# Editing a minibinder against UPF0102 protein E7016_06750

The target was UPF0102 protein E7016_06750 from Pseudomonadota, possibly a single domain of it: MKSYDSGKYAELMARIYFRIKGYRILKKNHKGRLKMPAGEVDFIATKNKTVIFVEVKKRQTITKARYAIKPAQQKRIINAAKLFIKQNPCFQNYNIRFDAVLVQFPFKIVHILNAWQE

The starting binder had 77 residues: QDEEKRAYIRMLRMLLRDIRRYRFRFYPPRTVLEDGDGFDPGDPRVEIVQFTRAQARRFRRALERELERMLREALAQ

Predicted starting complex, target first:
Amino acid sequence: MKSYDSGKYAELMARIYFRIKGYRILKKNHKGRLKMPAGEVDFIATKNKTVIFVEVKKRQTITKARYAIKPAQQKRIINAAKLFIKQNPCFQNYNIRFDAVLVQFPFKIVHILNAWQE
Amino acid sequence: QDEEKRAYIRMLRMLLRDIRRYRFRFYPPRTVLEDGDGFDPGDPRVEIVQFTRAQARRFRRALERELERMLREALAQ
Repeated sequence: MKSYDSGKYAELMARIYFRIKGYRILKKNHKGRLKMPAGEVDFIATKNKTVIFVEVKKRQTITKARYAIKPAQQKRIINAAKLFIKQNPCFQNYNIRFDAVLVQFPFKIVHILNAWQE
Repeated sequence: QDEEKRAYIRMLRMLLRDIRRYRFRFYPPRTVLEDGDGFDPGDPRVEIVQFTRAQARRFRRALERELERMLREALAQ
């Protein structure tokens, strides 16, 4: 009950954090839309000629959270990133980065840059 | 349906109450991470989230505004 829509809240916190840190949000996963290649991650951002694919994870405690994304999910996100770049050639020369944001309700946030590669 | 809506509203009100009482200030932003979790470089469970005092104020205000909007929308339904 108390965790109802906590994922939506966690994503909101992560996006606000990114904006405060100077990132620009390019796309976010929208409720009710058909799944798109970018729909495999919670949002996509850019900063300093880098496109960042961000996965937000809600955790009961950060000290026990494994911030590693499961290998199968990593592969899906990597493939979605390749398709996103193909569909948006303006980012063709950008670096690609995969980040995780861990949110422990209500206000604790941890940002893990380069949480997985390849 | 109505129970899910009431629980959602209760959560939003609790978050707004708590964020208004939290001290989202200082660099690094201690109110986002507990001191031990945020500043132990030997602890592999912690990645540093660092805000200046101005950034911490902006984060709190932005989150508060969005929570207020969400609450208004939920009450209007």

In the starting model, binder helix 1 lay against target Y4, Y9 and the F105–F107 loop. Binder helix 2 covered a helical face formed by target Y9, L12, M13, I16, Y17 and I20, while binder loop residues reached K21 and the target strand at K108–H111.

All structures and binding outcomes here were computed, and none was measured. Each step edited the best design so far, called the reference, and was compared with it. Edited positions always belong to the binder.

## Step 1: Y8F and Y22Q

With Y8F and Y22Q, predicted affinity was essentially unchanged. In helix 1, F8 kept the tyrosine's packing on target Y4 and added D5. The loop residue Y22 had rested on target F107, whereas Q22 found no lasting partner. Either both changes mattered little or they offset each other. Neither was kept.

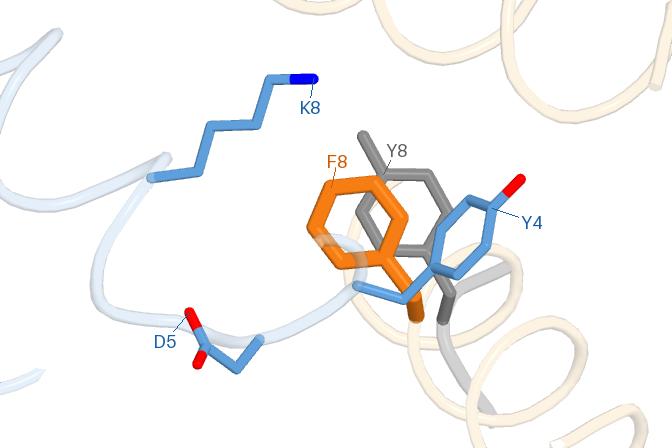
Y8F beside target Y4, D5 and K8, with the old side chain gray, the new one orange and target residues blue. Throughout, dashed lines are the polar contacts of just the one model drawn; the discussion ignores those that don't recur across predictions.

## Step 2: Y22F, F24Y, L33K and E66R

Combining Y22F, F24Y, L33K and E66R left predicted affinity about level. F22 still packed on target F107, and Y24 turned a glancing contact with that residue into packing and a hydrogen bond to its backbone. Position 33 stayed clear of the target. In helix 2, R66 lay on target L12 as the glutamate had, despite the reversed charge. The pose shifted, trading some contacts for others, and the reference stood.

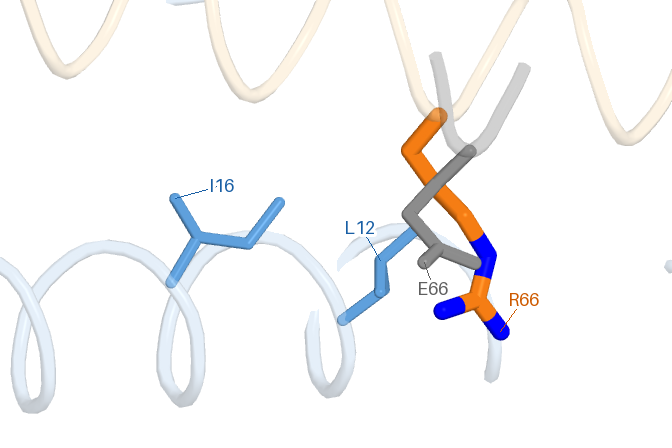
E66R with target L12 and I16.

## Step 3: R25E and P29R

R25E and P29R made no appreciable difference to predicted affinity. Both sit in binder strand 1, and neither position held a contact with the target before or after, which may explain the indifference. The pair was not retained.

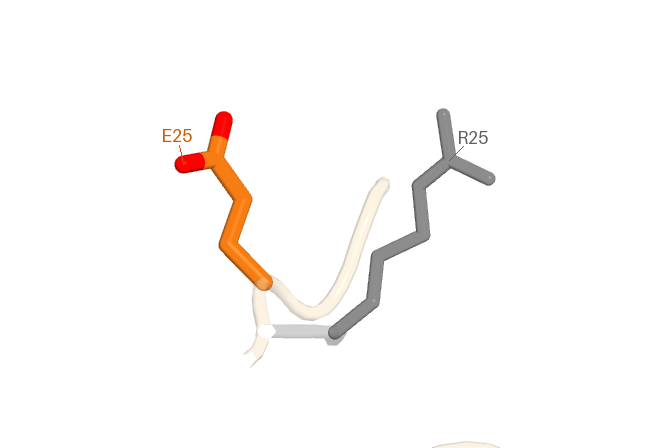
R25E, with the old binder laid onto the new pose and no target residue close enough to draw.

## Step 4: R10F and L63W

Predicted affinity fell sharply with R10F and L63W. Position 10, in helix 1, had no stable target contact in either form. L63, in helix 2, had nestled among target Y9, L12, M13, I16 and F107. Tryptophan touched the same residues, but the pose moved, separating binder D18 from F107 and binder V49 from Y17 and I109. The indole was probably too bulky for this site, although R10F may have contributed. Both were dropped.

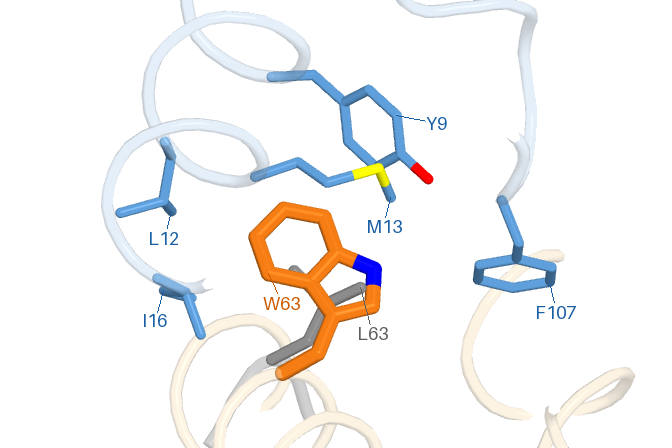
L63W among target Y9, L12, M13, I16 and F107.

## Step 5: I19W, P44L, R45V and E66V

The set I19W, P44L, R45V and E66V gave a much lower predicted affinity and was discarded. W19, in helix 1, stayed on target F107. Loop residues L44 and V45 newly reached target A115 and N114, and V66 added I16 to its L12 contact. Meanwhile binder D18 lost F107, A62 lost I16 and L63 lost Y9. The added hydrophobic contacts may have come at the expense of the central helical packing, though no single edit can be blamed.

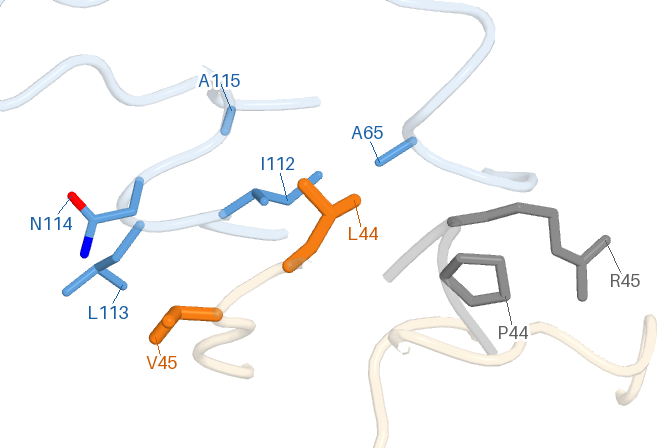
R45V and P44L near target N114 and A115, with the old binder laid onto the new pose.

## Step 6: D37E and L63R

After D37E and L63R, predicted affinity was far lower. The binder could no longer be placed with confidence, so there were no new contacts to interpret. D37, in a loop, had only brushed target T63 and K108, whereas L63 had filled a hydrophobic patch. Putting a long, charged side chain into that patch was the likelier cause. The starting design remained the reference.

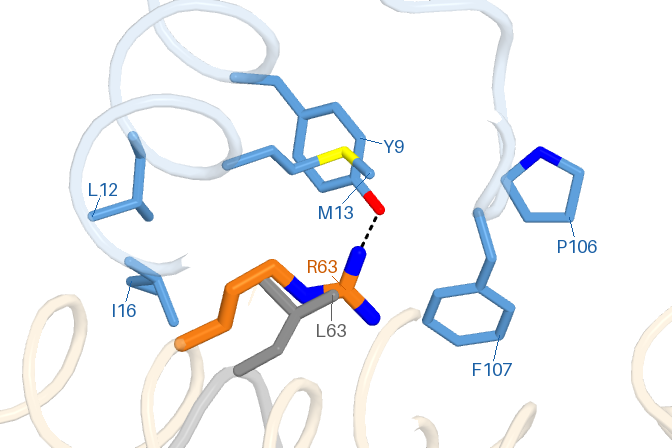
L63R with target Y9, L12, M13, I16, P106 and F107.

## Step 7: L15A, F24P, L33S and E47F

L15A, F24P, L33S and E47F together lowered predicted affinity. In helix 1, alanine retained target Y9 and F105 but fell short of P106 and F107, which the leucine had covered. P24 lost a faint F107 contact, and position 33 remained free. In a loop, F47 extended the glutamate's H111 contact to target Y17, K21 and L113 and added a backbone hydrogen bond. That gain was plausibly outweighed by thinner packing around F107. None was carried forward.

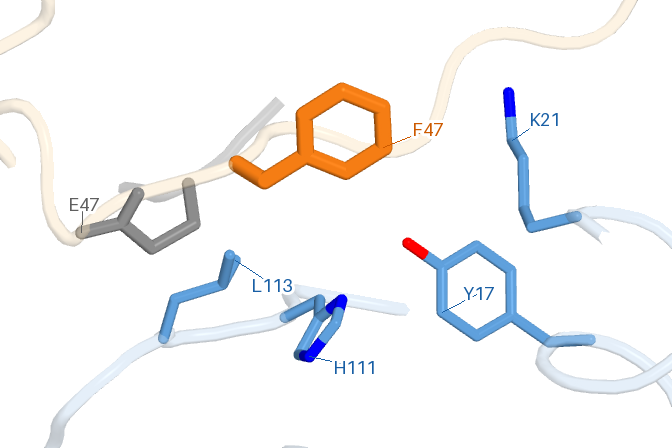
E47F with target Y17, K21, H111 and L113, the old binder laid onto the new pose.

## Step 8: I19L and E64R

Predicted affinity rose with I19L and E64R, and this design became the reference. L19 packed on target F107 just as isoleucine had, and position 64, in helix 2, had no persistent partner either way. Binder L63 even lost its contacts with Y9 and L12, so the contacts do not explain the gain. Leucine generally suits a helix better than β-branched isoleucine, which is one possible reason.

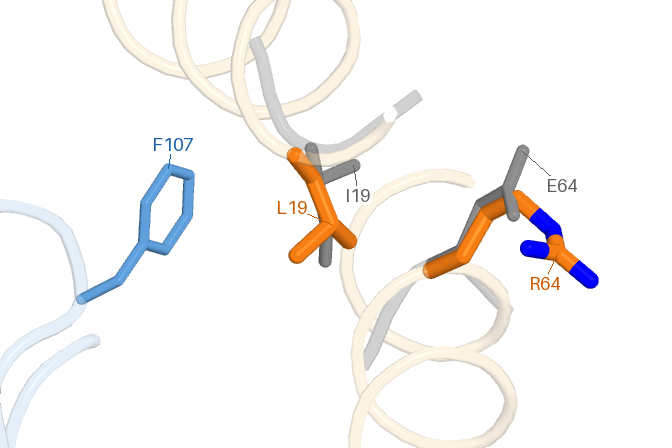
I19L and E64R, shown with target F107.

## Step 9: R23P and R25E

R23P and R25E left predicted affinity much as it was. Neither loop position 23 nor strand position 25 engaged the target, before or after. Removing two positive charges here seemed to matter little, and the reference stayed.

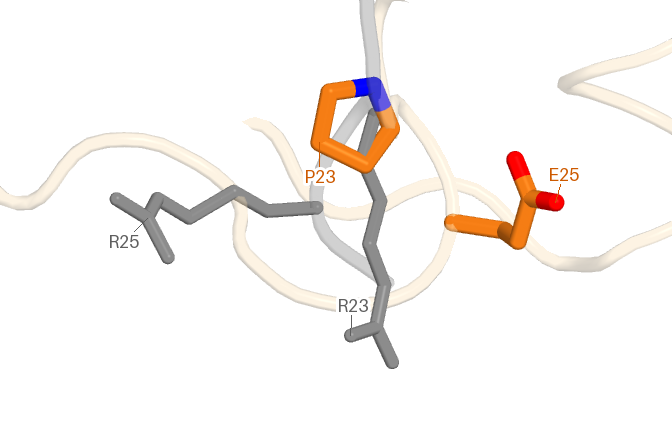
R23P and R25E, with no target residue near enough to draw.

## Step 10: R25E and Q77D

Pairing R25E with Q77D also held predicted affinity steady. E25 again had no partner. At the binder's C-terminus, D77 formed a hydrogen bond to target Y4, which the glutamine had only grazed, while binder F24 slipped off F107. A bond at an exposed chain end competes with water and may be worth little. These edits were set aside.

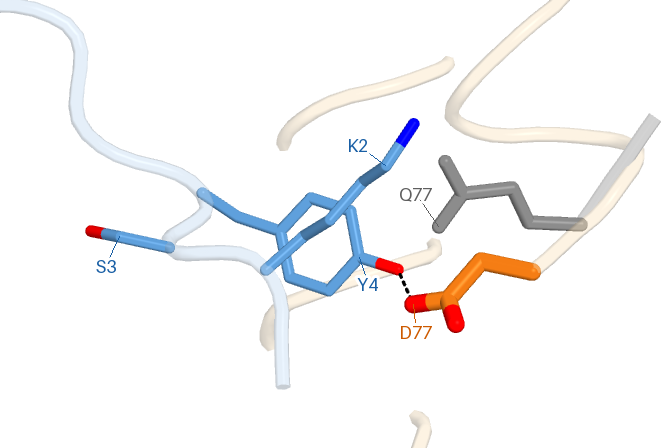
Q77D near target K2, S3 and Y4.

## Step 11: R25E, P28A, P29R and E66D

With R25E, P28A, P29R and E66D, predicted affinity was higher, and all four passed into the new reference. The pose shifted, and binder strand 1 paired with the target strand. E25, where arginine had been unengaged, made backbone hydrogen bonds with target F107 and I109 and a salt bridge with K108. R29, replacing an unengaged proline, bonded to the backbone of H111 and L113 and to Y67. Between them, binder Y27 bonded to the I109 backbone and F26 packed on Y17 and I109. A28 only skimmed H111 and L113, while D66 kept L12 and released I16.

Proline lacks a backbone NH and restricts the chain, so removing both prolines may have allowed the pairing. R25E and P29R had not produced it in step 3, but P28A, E66D and the step 8 edits all distinguished this design from that one, so the credit cannot be assigned.

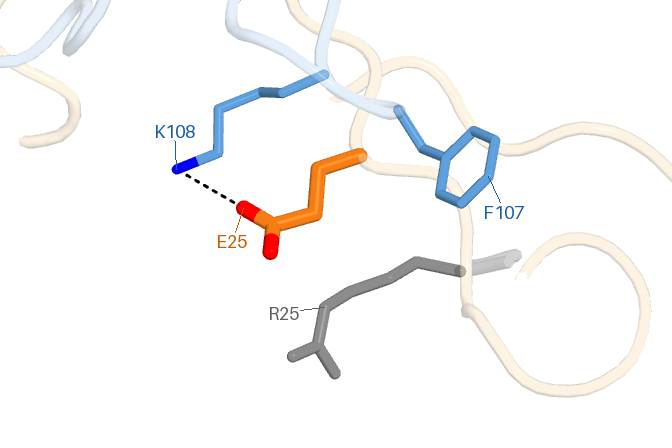
R25E with target F107 and K108, the old binder laid onto the new pose.

## Step 12: F26W and F39Y

Predicted affinity fell with F26W and F39Y, and neither was kept. W26 lost the phenylalanine's packing on target Y17 and I109, and neighboring binder E25 lost its backbone bond to F107. In its loop, F39 had packed on target I62, Y67 and V110 and made backbone bonds to K64 and A65; Y39 retained only V110. Both sites appeared to fit phenylalanine closely, leaving little room for a larger ring or a hydroxyl, though the edits were not tested separately.

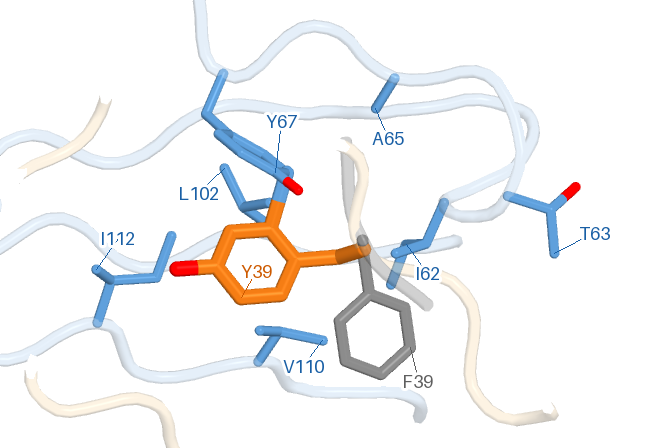
F39Y with target residues including I62, A65, Y67 and V110.

## Step 13: D18Q and F24L

D18Q and F24L produced no clear change in predicted affinity. Q18 in helix 1 and L24 in the following loop both packed on target F107, like their predecessors. These positions apparently needed neither a charge at 18 nor a ring at 24. The reference was unchanged.

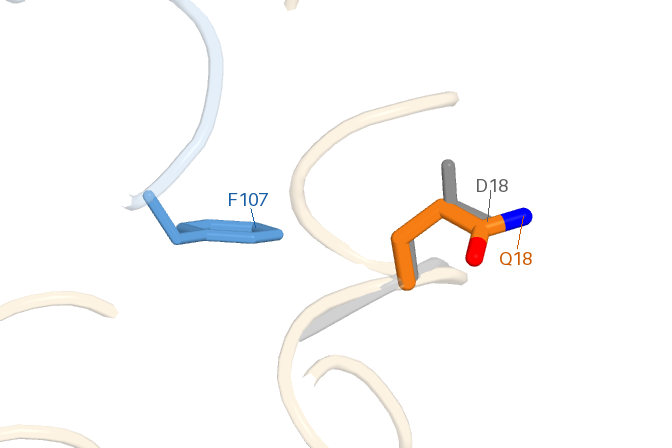
D18Q beside target F107.

## Step 14: Y8F and G38E

Predicted affinity stayed about the same with Y8F and G38E. F8 preserved the contacts with target Y4 and D5, suggesting, with step 1, that the hydroxyl was dispensable. Loop residue G38 had lightly touched target K64, A65 and Y67; E38 packed on R66 instead, without a salt bridge. Neither edit was adopted.

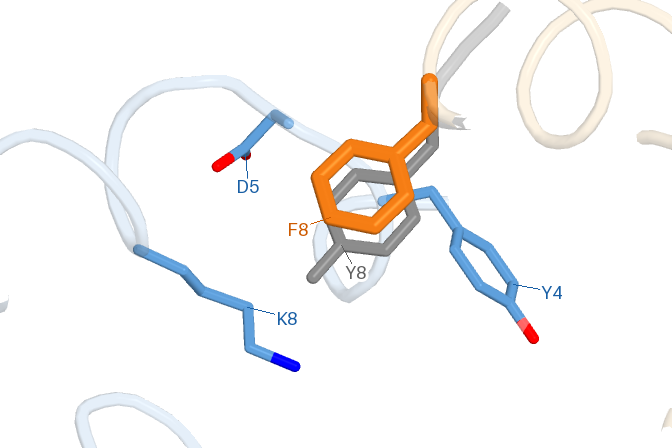
Y8F with target Y4, D5 and K8.

## Step 15: E34D and D66L

E34D and D66L brought predicted affinity down and were dropped. The shorter D34 lost a marginal loop contact with target A68. L66 spread from target L12 onto Y9 and I16, but the pose shifted and helix 1 lost contacts with target Y4, S6 and Y9. As with valine in step 5, a hydrophobic residue at 66 may have disturbed the neighboring packing, although both came with other edits.

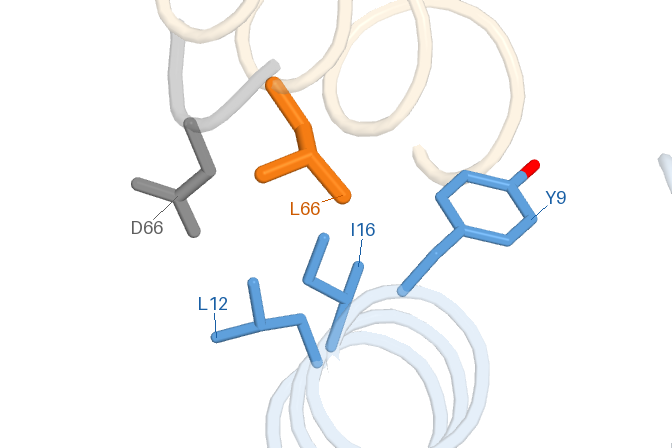
D66L with target Y9, L12 and I16.

## Step 16: P41L and Q77D

With P41L and Q77D, predicted affinity held roughly constant. L41 gained packing and a backbone hydrogen bond with target T63, where the loop proline had made no regular contact. D77 kept the bond to target Y4 but lost K2, and binder L33 lost I112. Gains and losses may have balanced, and the reference remained.

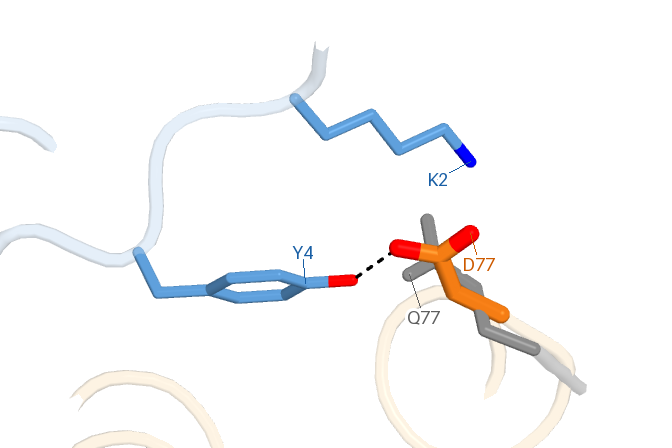
Q77D with target K2 and Y4.

## The final design

The best design came from step 11 and carried I19L, R25E, P28A, P29R, E64R and E66D. Its predicted affinity was far higher than that of the start, and its interface was modelled with confidence.

Final sequence: QDEEKRAYIRMLRMLLRDLRRYRFEFYARRTVLEDGDGFDPGDPRVEIVQFTRAQARRFRRALRRDLERMLREALAQ

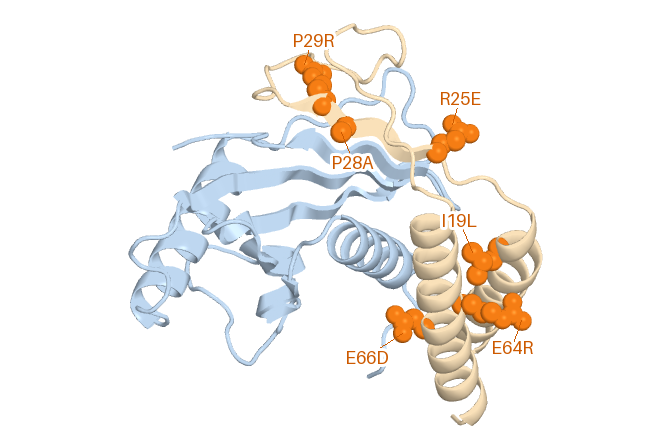
The final complex, with the target pale blue, the binder pale orange and the side chains that differ from the start as orange spheres.

## What this target wants

The predictions favored hydrophobic cover on the target's helical face, supplied by binder F51, F59, L63 and L67, with leucine preferred to a bulky or charged residue at 63. Around target F107, they favored leucines at binder 15 and 19, with more latitude at 18, 22 and 24.

Along target K108–L113, the favored arrangement was a proline-free binder strand at 25–29 pairing through its backbone, with glutamate at 25 meeting K108 and arginine at 29 reaching Y67. Phenylalanine suited binder 26, against target Y17 and I109, and binder 39, against I62, Y67 and V110. Binder 66 was best left polar.

Since edits always came in groups, these preferences are inferences. The predictions argued against enlarging well-seated side chains, shortening L15, or adding peripheral hydrophobic contacts at the cost of the central packing.